Student: The target is a SelT/selW/selH selenoprotein from Bradyrhizobium: MADATIMYCRPCGYEKRAKDAAAALRQHLTLEPSLVPGKGGIFQVKVGDRIVASRSKGHFPGTDEIVAAVTSAWR

The starting antibody Fv, numbered sequentially along each chain, is: VH: QVQLVQSGAEVKKPGASVKVSCKASGYTSTLYLIHWVRQAPGQGLEWMGWIFPLSGATNYAQKVQGRVTMTADTSTSTAYMDLRSLRSDDTAVYYCARYDLLSRQLVWGQGTTVTVSS VL: DIVMTQTPLSLSVTPGQPASISCKSSQSLLFSDGNIFLYWYLQKPGQPPQLLIYELSNRASGVPDRFSGSGSGTDFTLKISRVEAEDVGIYYCMQLRNRIWTFGQGTKVEIK

Here is the predicted structure of the unmutated complex.
Amino acid sequence: MADATIMYCRPCGYEKRAKDAAAALRQHLTLEPSLVPGKGGIFQVKVGDRIVASRSKGHFPGTDEIVAAVTSAWR
Amino acid sequence: QVQLVQSGAEVKKPGASVKVSCKASGYTSTLYLIHWVRQAPGQGLEWMGWIFPLSGATNYAQKVQGRVTMTADTSTSTAYMDLRSLRSDDTAVYYCARYDLLSRQLVWGQGTTVTVSS
Amino acid sequence: DIVMTQTPLSLSVTPGQPASISCKSSQSLLFSDGNIFLYWYLQKPGQPPQLLIYELSNRASGVPDRFSGSGSGTDFTLKISRVEAEDVGIYYCMQLRNRIWTFGQGTKVEIK
């Protein structure tokens, strides 16, 4: 029911990370996230309007962390 | 590889509850969902929902919402499906299943027959 | 939820003749990488579902080559080129998108 979105800074070079995260969601959860390019160092994984994983202080969430966060955000 | 072994057959009266267990063995990761599917005699397959054992998150099919609780114990690699307020039309074989990334196929438990009779 | 509609619901086939089962989804099952999580199962009495075809067109190990799966984003077909007595049972299509599994109603295949 809820949509998954990956927002990522394209000029920062985060597109490969976003695609890798999307592949993990497809593989583990059979879930097709939306990839939304942005700027300003953003890397956020959302379920609906909720951010469930994000880049913080230069640290990126791992793909296993992203899969677990998206799954757990479902009610 | 991964095997799912379920608890044995149950006979219940209307109004009672039943709790079916599903133990995973072999190579196992906590990032997998356990799905529950049932099949009434002479009927098709009906998805009941899933549990994510790592966090306890669940998603239930609308038809059983409010009567089902799915839980998991990660220390024993066992998932549970508790169905309450049983009716005669809950008579079915109940299966647990999970998607296996390596084989790209589903792994099914052997099934648990639940009979609800007066 | 994605509704899966099978036709026909019942087939009676002379041994050695072909059979074809249609499955239609209410939404596209196509993913951005070209994958389709569409499955075909055969269920014989008293047994769990037995996998025939996984991810649209791939035969499971041990499944004879007379079984083939095909389709596009919403229209899917299981073909049996020559029906054998051992092929009797109920065939289900199944989809996995978004971790919500839905099944076709089943197609009972019998020998005439």
């Amino acid at each position: 029911m809820a949509d998954a979105t990956i927002m990522y800074c394209r000029p920062c070079g985060y597109e490969k990370r976003a695609k890798d995260a999307a592949a993990a969601l497809r593989q583990h959860l059979t879930l097709e996230p939306s990839l939304v390019p942005g700027k300003g160092g953003i890397f956020q994984v959302k379920v609906g309007d909720r951010i469930v994983a994000s880049r913080s202080k230069g640290h990126f969430p791992g793909t296993d962390e992203i899969v677990a966060a998206v799954t757990s955000a479902w009610r | 590889q991964v095997q799912l072994v379920q608890s044995g057959a149950e006979v219940k009266k209307p109004g009672a509850s039943v709790k079916v267990s599903c133990k995973a063995s072999g190579y196992t990761s906590t990032l997998y969902l356990i799905h529950w599917v049932r099949q009434a005699p002479g009927q098709g397959l009906e998805w009941m929902g899933w549990i994510f054992p790592l966090s306890g998150a669940t998603n239930y099919a609308q038809k059983v919402q409010g009567r089902v609780t799915m839980t998991a114990d990660t220390s024993t690699s066992t998932a549970y499906m508790d169905l309450r307020s049983l009716r005669s039309d809950d008579t079915a074989v109940y299966y647990c299943a999970r998607y296996d990334l390596l084989s790209r196929q589903l792994v099914w438990g052997q099934g648990t027959t639940v009979t609800v009779s007066s | 939820d994605i509704v899966m509609t099978q036709t026909p619901l019942s087939l009676s086939v002379t041994p050695g003749q072909p059979a074809s089962i249609s499955c239609k989804s209410s939404q596209s099952l196509l993913f951005s990488d070209g994958n389709i999580f569409l499955y075909w199962y055969l269920q014989k009495p008293g047994q769990p579902p037995q996998l025939l075809i996984y991810e649209l067109s791939n035969r499971a190990s041990g499944v004879p080559d007379r079984f083939s799966g095909s389709g596009s984003g919403t229209d899917f077909t299981l073909k049996i080129s020559r029906v054998e007595a051992e092929d009797v049972g109920i065939y289900y299509c199944m989809q996995l998108r978004n971790r919500i599994w839905t099944f076709g109603q089943g197609t009972k295949v019998e020998i005439k």

Tutor: The structures and binding effects are all computed, not measured, and may be mistaken.

Student: Using H: and L: for binder chains and no prefix for the target, round one makes H:Leu106→Phe, L:Phe31→Leu and L:Phe37→Tyr. H:Leu106 has no steady contact, L:Phe31 covers Arg26, Thr30, Leu31 and Glu32, and L:Phe37 meets Thr30. Does the modelled complex tighten or loosen?

Tutor: It loosens greatly, so the start remains the incumbent. No reliable pose emerges to explain why.

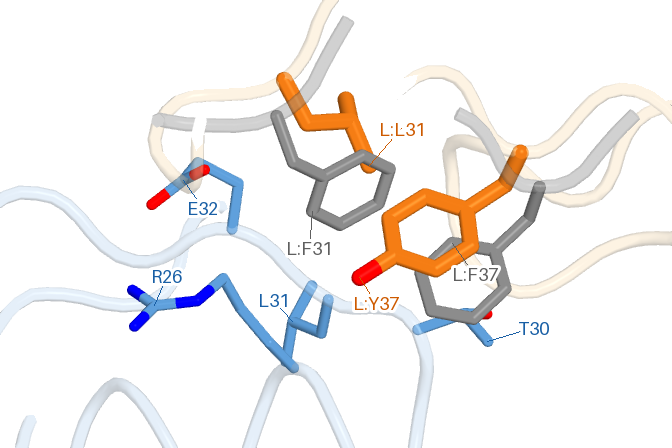
L:Phe31→Leu and L:Phe37→Tyr overlaid on the earlier pose near Arg26, Thr30, Leu31 and Glu32, with old side chains gray, new ones orange and target residues blue. Only one of the repeated predictions is pictured each time, with dashes for its possible hydrogen bonds; only those that persist from model to model count as bonds in the text.

Student: What's the binding verdict on those two light-chain edits with L:Arg99→Met? The arginine rests against Leu29 and Trp74 and has a backbone hydrogen bond with Thr30.

Tutor: Favorable: much stronger predicted binding, making this the incumbent. L:Met99 keeps the packing without that bond, L:Leu31 covers Arg26 and Thr30, and L:Tyr37 meets Thr30. Uncharged methionine plausibly suits the hydrophobic patch better, though its effect isn't isolated.

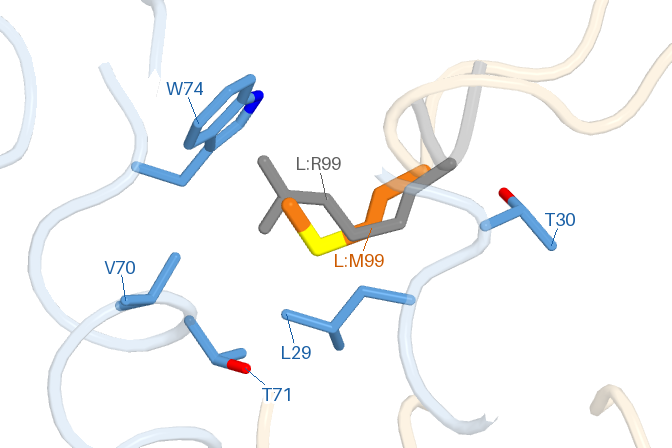
L:Arg99→Met near Leu29, Thr30 and Trp74.

Student: Are H:Ala57→Thr, L:Arg97→Ser and L:Asn98→Leu an upgrade? H:Ala57 touches Ser72, L:Arg97 grazes Thr30 and Glu32, and L:Asn98 hydrogen-bonds with Thr30 and contacts Leu31.

Tutor: No, a large predicted downgrade. H:Thr57 retains Ser72, but L:Ser97 disengages and L:Leu98 touches only Met1. Losing the backbone pairing with the Thr30 loop probably hurts.

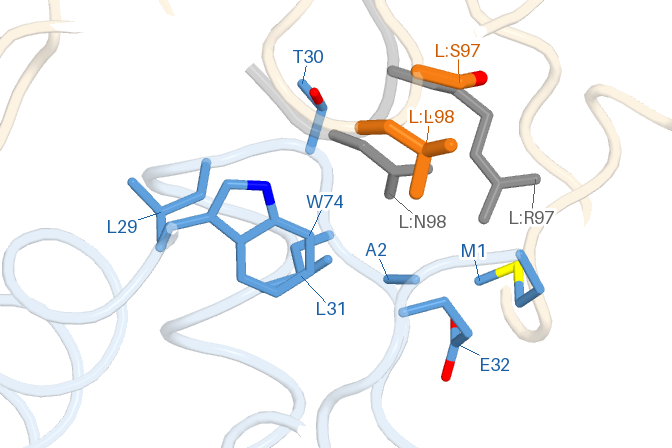
L:Asn98→Leu and L:Arg97→Ser near Met1, Thr30 and Glu32.

Student: Suppose H:Leu31→Asn, H:Trp50→Ser and L:Ile100→Ala are present. The leucine contacts His28, Asp64, Val67 and Ala68, the tryptophan Thr71 and Trp74, and the isoleucine nothing steadily. Would this be a poorer binder?

Tutor: Yes, much poorer in the model. H:Asn31 makes just a backbone hydrogen bond with His28, and the others hold no contact. Small polar replacements likely sacrifice nonpolar coverage of the target helix.

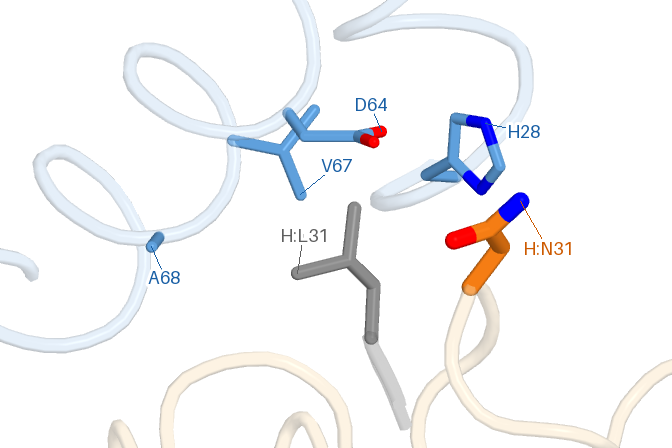
H:Leu31→Asn near His28, Asp64, Val67 and Ala68.

Student: H:Ala57 sits against Ser72, L:Asp33 against Arg26, and L:Met99 against Leu29 and Trp74. Do H:Ala57→Leu, L:Asp33→Trp and L:Met99→Tyr tighten or loosen the modelled complex?

Tutor: They loosen it sharply. Three larger side chains may crowd the interface, but without a dependable pose that is conjecture.

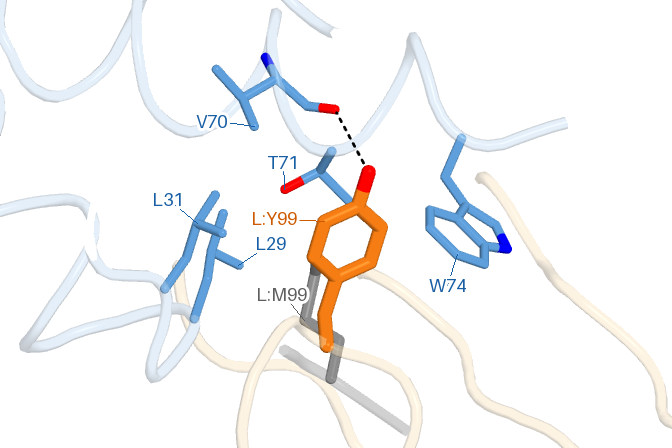
L:Met99→Tyr near Leu29, Leu31 and Trp74.

Student: What's the verdict on H:Tyr99→Arg with H:Leu106→Phe? The tyrosine only brushes Gln27, and the leucine has no lasting contact.

Tutor: Favorable: stronger predicted binding, and a new incumbent. Neither new residue steadily touches the target, but H:Leu101 gains Leu29, Val67 and a backbone hydrogen bond with His28, while H:Leu31 and H:Leu33 lose some packing. The pair may act indirectly by reshaping CDR-H3.

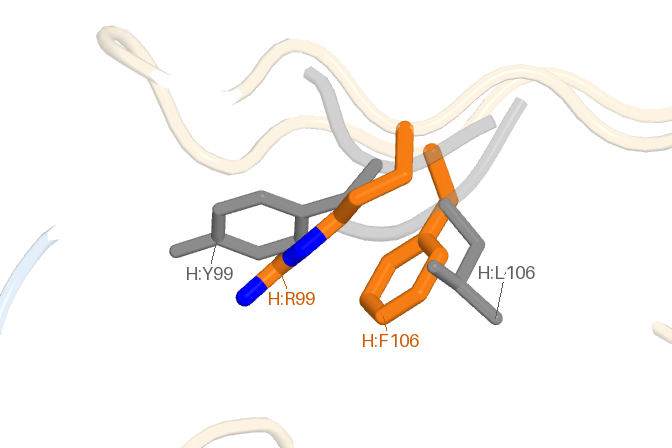
H:Tyr99→Arg and H:Leu106→Phe, with the old binder overlaid on the new pose and no target residue close enough to draw.

Student: Are L:Ser32→Tyr and L:Leu96→Asn an upgrade? The serine hydrogen-bonds to Arg26 and Glu32; the leucine has packing and a backbone hydrogen bond with Thr30.

Tutor: No, a steep predicted downgrade. L:Tyr32 merely skims Lys19 and Arg26, L:Asn96 lets go, and the pose shifts, costing the Ser72 contacts. Tyrosine may be too bulky to reproduce serine's close bonds.

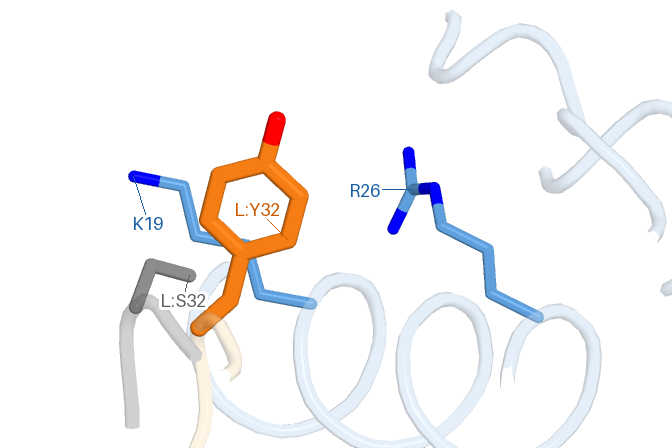
L:Ser32→Tyr near Lys19 and Arg26, overlaid on the new pose.

Student: Suppose H:Trp50→Thr and H:Phe52→Val are present. Both rings touch Thr71, and H:Phe52 also reaches Ala68 and Ser72. Would binding be poorer?

Tutor: Yes, it is predicted to be poorer. H:Thr50 loses contact, H:Val52 keeps only Thr71, and the binder shifts. Short branched side chains probably cannot span the helix as the rings do.

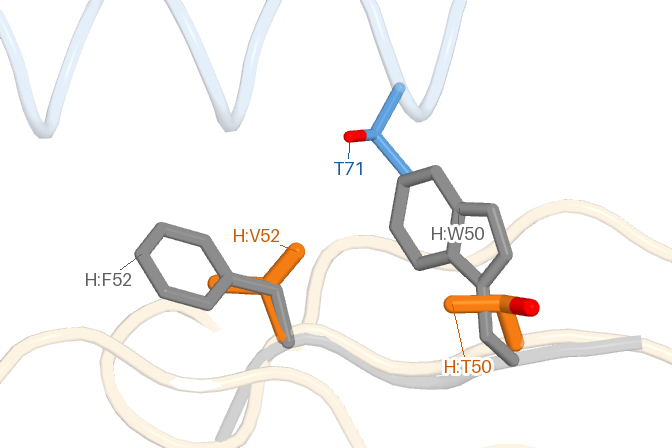
H:Phe52→Val and H:Trp50→Thr near Thr71, overlaid on the new pose.

Student: This round restores starting residues: L:Leu31→Phe, L:Tyr37→Phe and L:Met99→Arg. The leucine touches Arg26 and Thr30, the tyrosine Thr30, and the methionine Leu29, Leu31 and Trp74. Is the modelled complex tighter or looser?

Tutor: Much looser. L:Phe31 adds Leu31 and Glu32, L:Phe37 only grazes Arg26, and the shifted pose loses Ser72 contacts. L:Arg99 keeps methionine's neighbors, so placing a charge among them may be the cost.

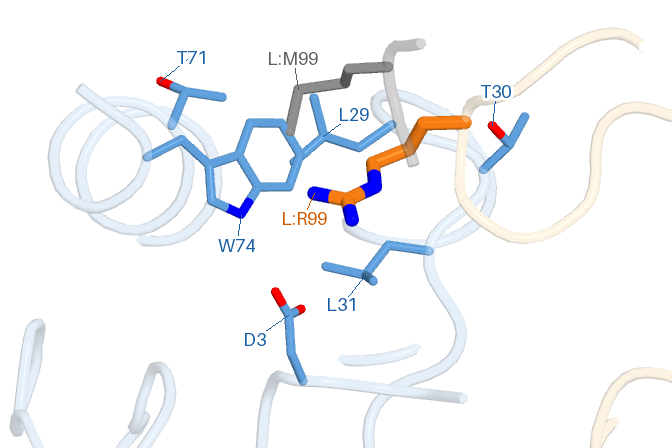
L:Met99→Arg near Leu29, Leu31 and Trp74.

Student: What's the verdict on L:Leu31→Phe with L:Tyr37→Ile, again replacing residues that touch Thr30 and, for the leucine, Arg26?

Tutor: Indifferent: no real predicted change, so the incumbent stays. L:Phe31 adds Leu31 and Glu32, while L:Ile37 scarcely reaches Thr30, perhaps offsetting the gain. This points toward L:Arg99 as the previous round's problem, although L:37 differs too.

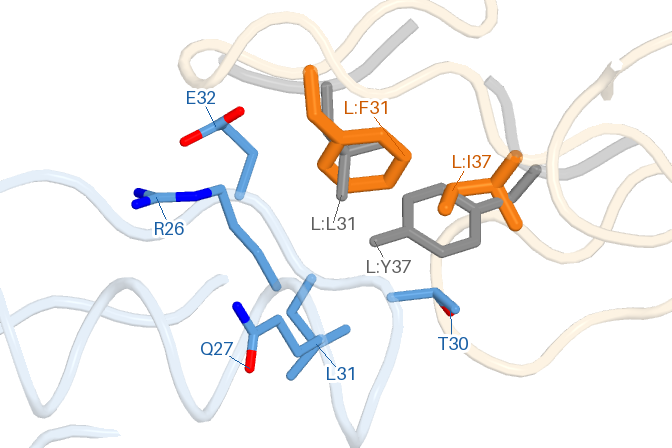
L:Leu31→Phe and L:Tyr37→Ile near Arg26, Thr30, Leu31 and Glu32.

Student: Are H:Phe52→Tyr and L:Asp33→Ile an upgrade? The phenylalanine lies along Ala68, Thr71 and Ser72, and the aspartate against Arg26.

Tutor: No, a large computed downgrade. In a shifted pose, H:Tyr52 trades Ser72 for Val67, and L:Ile33 meets Glu32 instead of Arg26. The added hydroxyl may displace CDR-H2, and isoleucine removes a charge that complements Arg26.

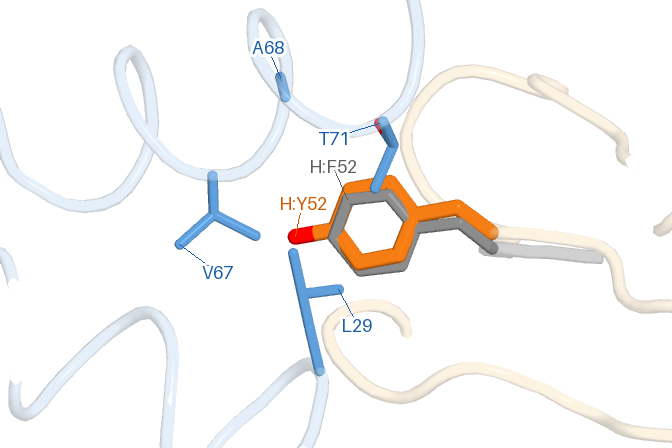
H:Phe52→Tyr near Val67, Ala68 and Thr71, overlaid on the new pose.

Student: Suppose H:Ala57→Gly, H:Asn59→Asp and L:Arg97→His are present. The alanine contacts Ser72, the asparagine brushes Trp74 and Arg75, and the arginine grazes Thr30 and Glu32. Would binding suffer?

Tutor: Yes, heavily, by prediction. H:Asp59 settles against Trp74 and forms a salt bridge with Arg75, but H:Gly57 and L:His97 make only glancing contact. The pose moves, and the lost hydrogen bonds to Ser72 and from H:Leu101 to His28 may outweigh the bridge.

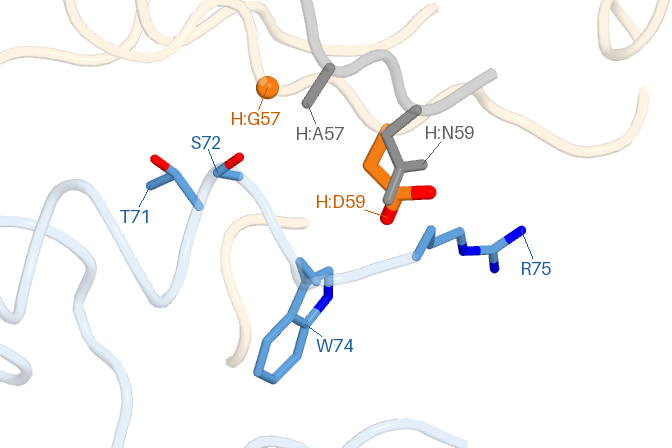
H:Asn59→Asp and H:Ala57→Gly near Ser72, Trp74 and Arg75.

Student: H:Trp50 touches Thr71, L:Leu31 touches Arg26 and Thr30, and L:Tyr37 touches Thr30. Do H:Trp50→Leu, L:Leu31→Phe and L:Tyr37→Arg tighten or loosen the modelled complex?

Tutor: They loosen it greatly. L:Phe31 adds Glu32, but H:Leu50 hardly reaches Thr71, L:Arg37 only skims Arg26, and the pose shifts. Losing the large ring or bringing two positive charges together could be responsible.

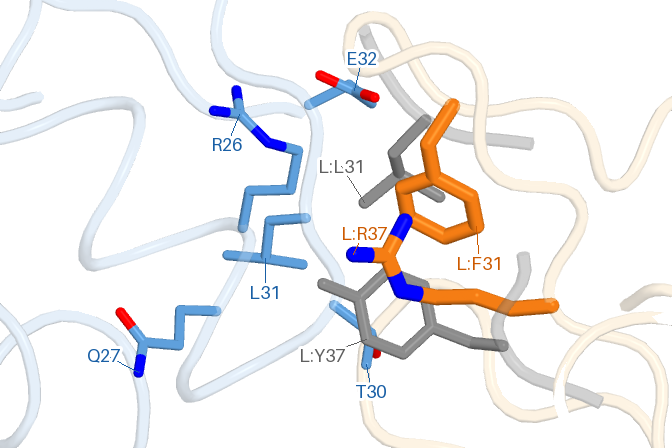
L:Leu31→Phe and L:Tyr37→Arg near Arg26, Thr30 and Glu32.

Student: What's the verdict on H:Arg104→Trp with L:Ser32→Asp? The arginine leans on Gln27, and the serine hydrogen-bonds to Arg26 and Glu32.

Tutor: Unfavorable: far weaker predicted binding. H:Trp104 retains Gln27, but the binder shifts and L:Asp32 loses both partners, just brushing Ser34. Aspartate lacks serine's donor hydroxyl and may repel Glu32.

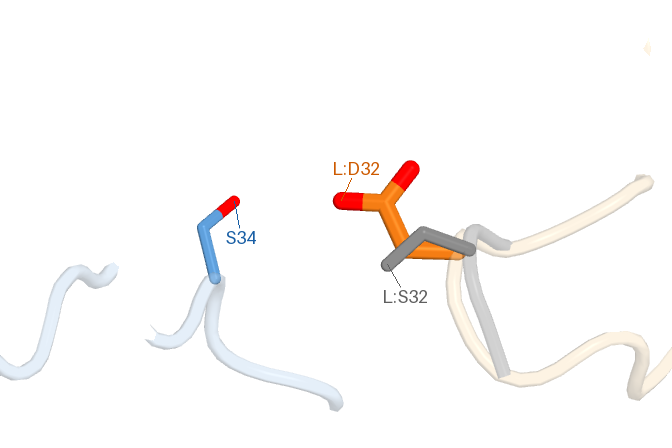
L:Ser32→Asp near Ser34, overlaid on the new pose.

Student: Are H:Arg104→His and L:Met99→Tyr an upgrade? The arginine contacts Gln27, and the methionine Leu29, Leu31 and Trp74.

Tutor: No, a large predicted downgrade. L:Tyr99 keeps those neighbors and even hydrogen-bonds to Thr71, while H:His104 loses Gln27 and L:Asn98 loses its backbone hydrogen bond with Trp74. Those losses may matter, but the contacts don't clearly explain so large a drop.

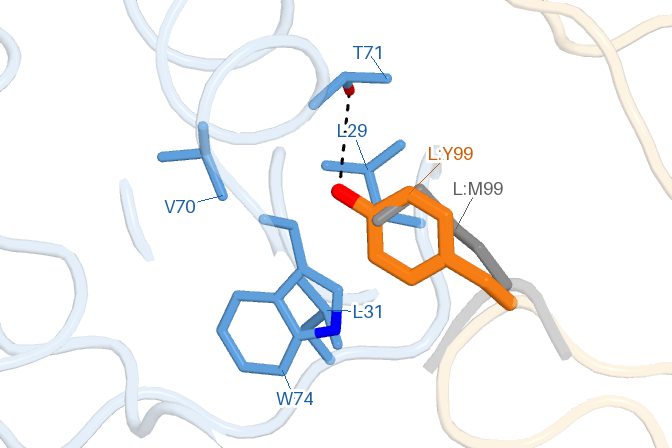
L:Met99→Tyr near Leu29, Leu31, Thr71 and Trp74.

Student: Which design is best overall?

Tutor: The round-six design, predicted to bind far better than the start. It carries L:Phe31→Leu, L:Phe37→Tyr, L:Arg99→Met, H:Tyr99→Arg and H:Leu106→Phe: VH: QVQLVQSGAEVKKPGASVKVSCKASGYTSTLYLIHWVRQAPGQGLEWMGWIFPLSGATNYAQKVQGRVTMTADTSTSTAYMDLRSLRSDDTAVYYCARRDLLSRQFVWGQGTTVTVSS VL: DIVMTQTPLSLSVTPGQPASISCKSSQSLLLSDGNIYLYWYLQKPGQPPQLLIYELSNRASGVPDRFSGSGSGTDFTLKISRVEAEDVGIYYCMQLRNMIWTFGQGTKVEIK

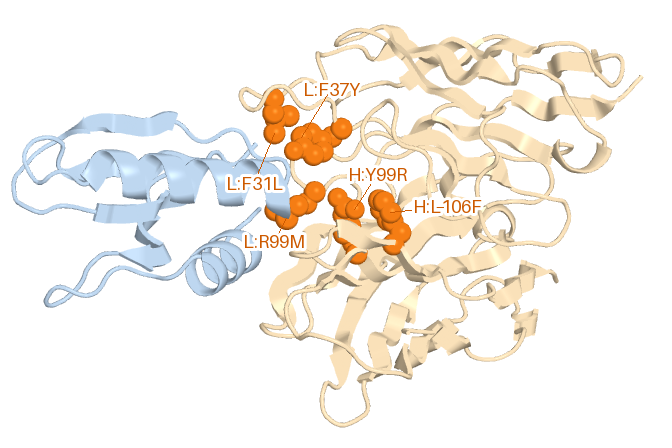
The final complex, target pale blue and binder pale orange, with side chains that differ from the start as orange spheres.

Student: What does this target want from a binder?

Tutor: Grouped edits make each preference an inference, and context matters: all three edits from the losing first round appear in the best design.

The predictions favor nonpolar coverage of the helix from Asp64 to Ser72, using H:Leu31 and the aromatic H:Trp50 and H:Phe52, with small H:Ser55 and H:Ala57 at Ser72. They favor flexible, uncharged L:Met99 against Leu29, Leu31 and Trp74, and a CDR-H3 that brings H:Leu101 to His28 and H:Arg104 to Gln27. The polar anchors are the small hydroxyl-bearing L:Ser32 at Arg26 and Glu32, and the backbone hydrogen bonds linking L:Leu96 and L:Asn98 with Thr30. L:31 and L:37 tolerate some hydrophobic variation.

They disfavor shrinking the CDR-H2 rings, bulk or negative charge at L:32, arginine or tyrosine at L:99, and new contacts that come at the expense of these anchors.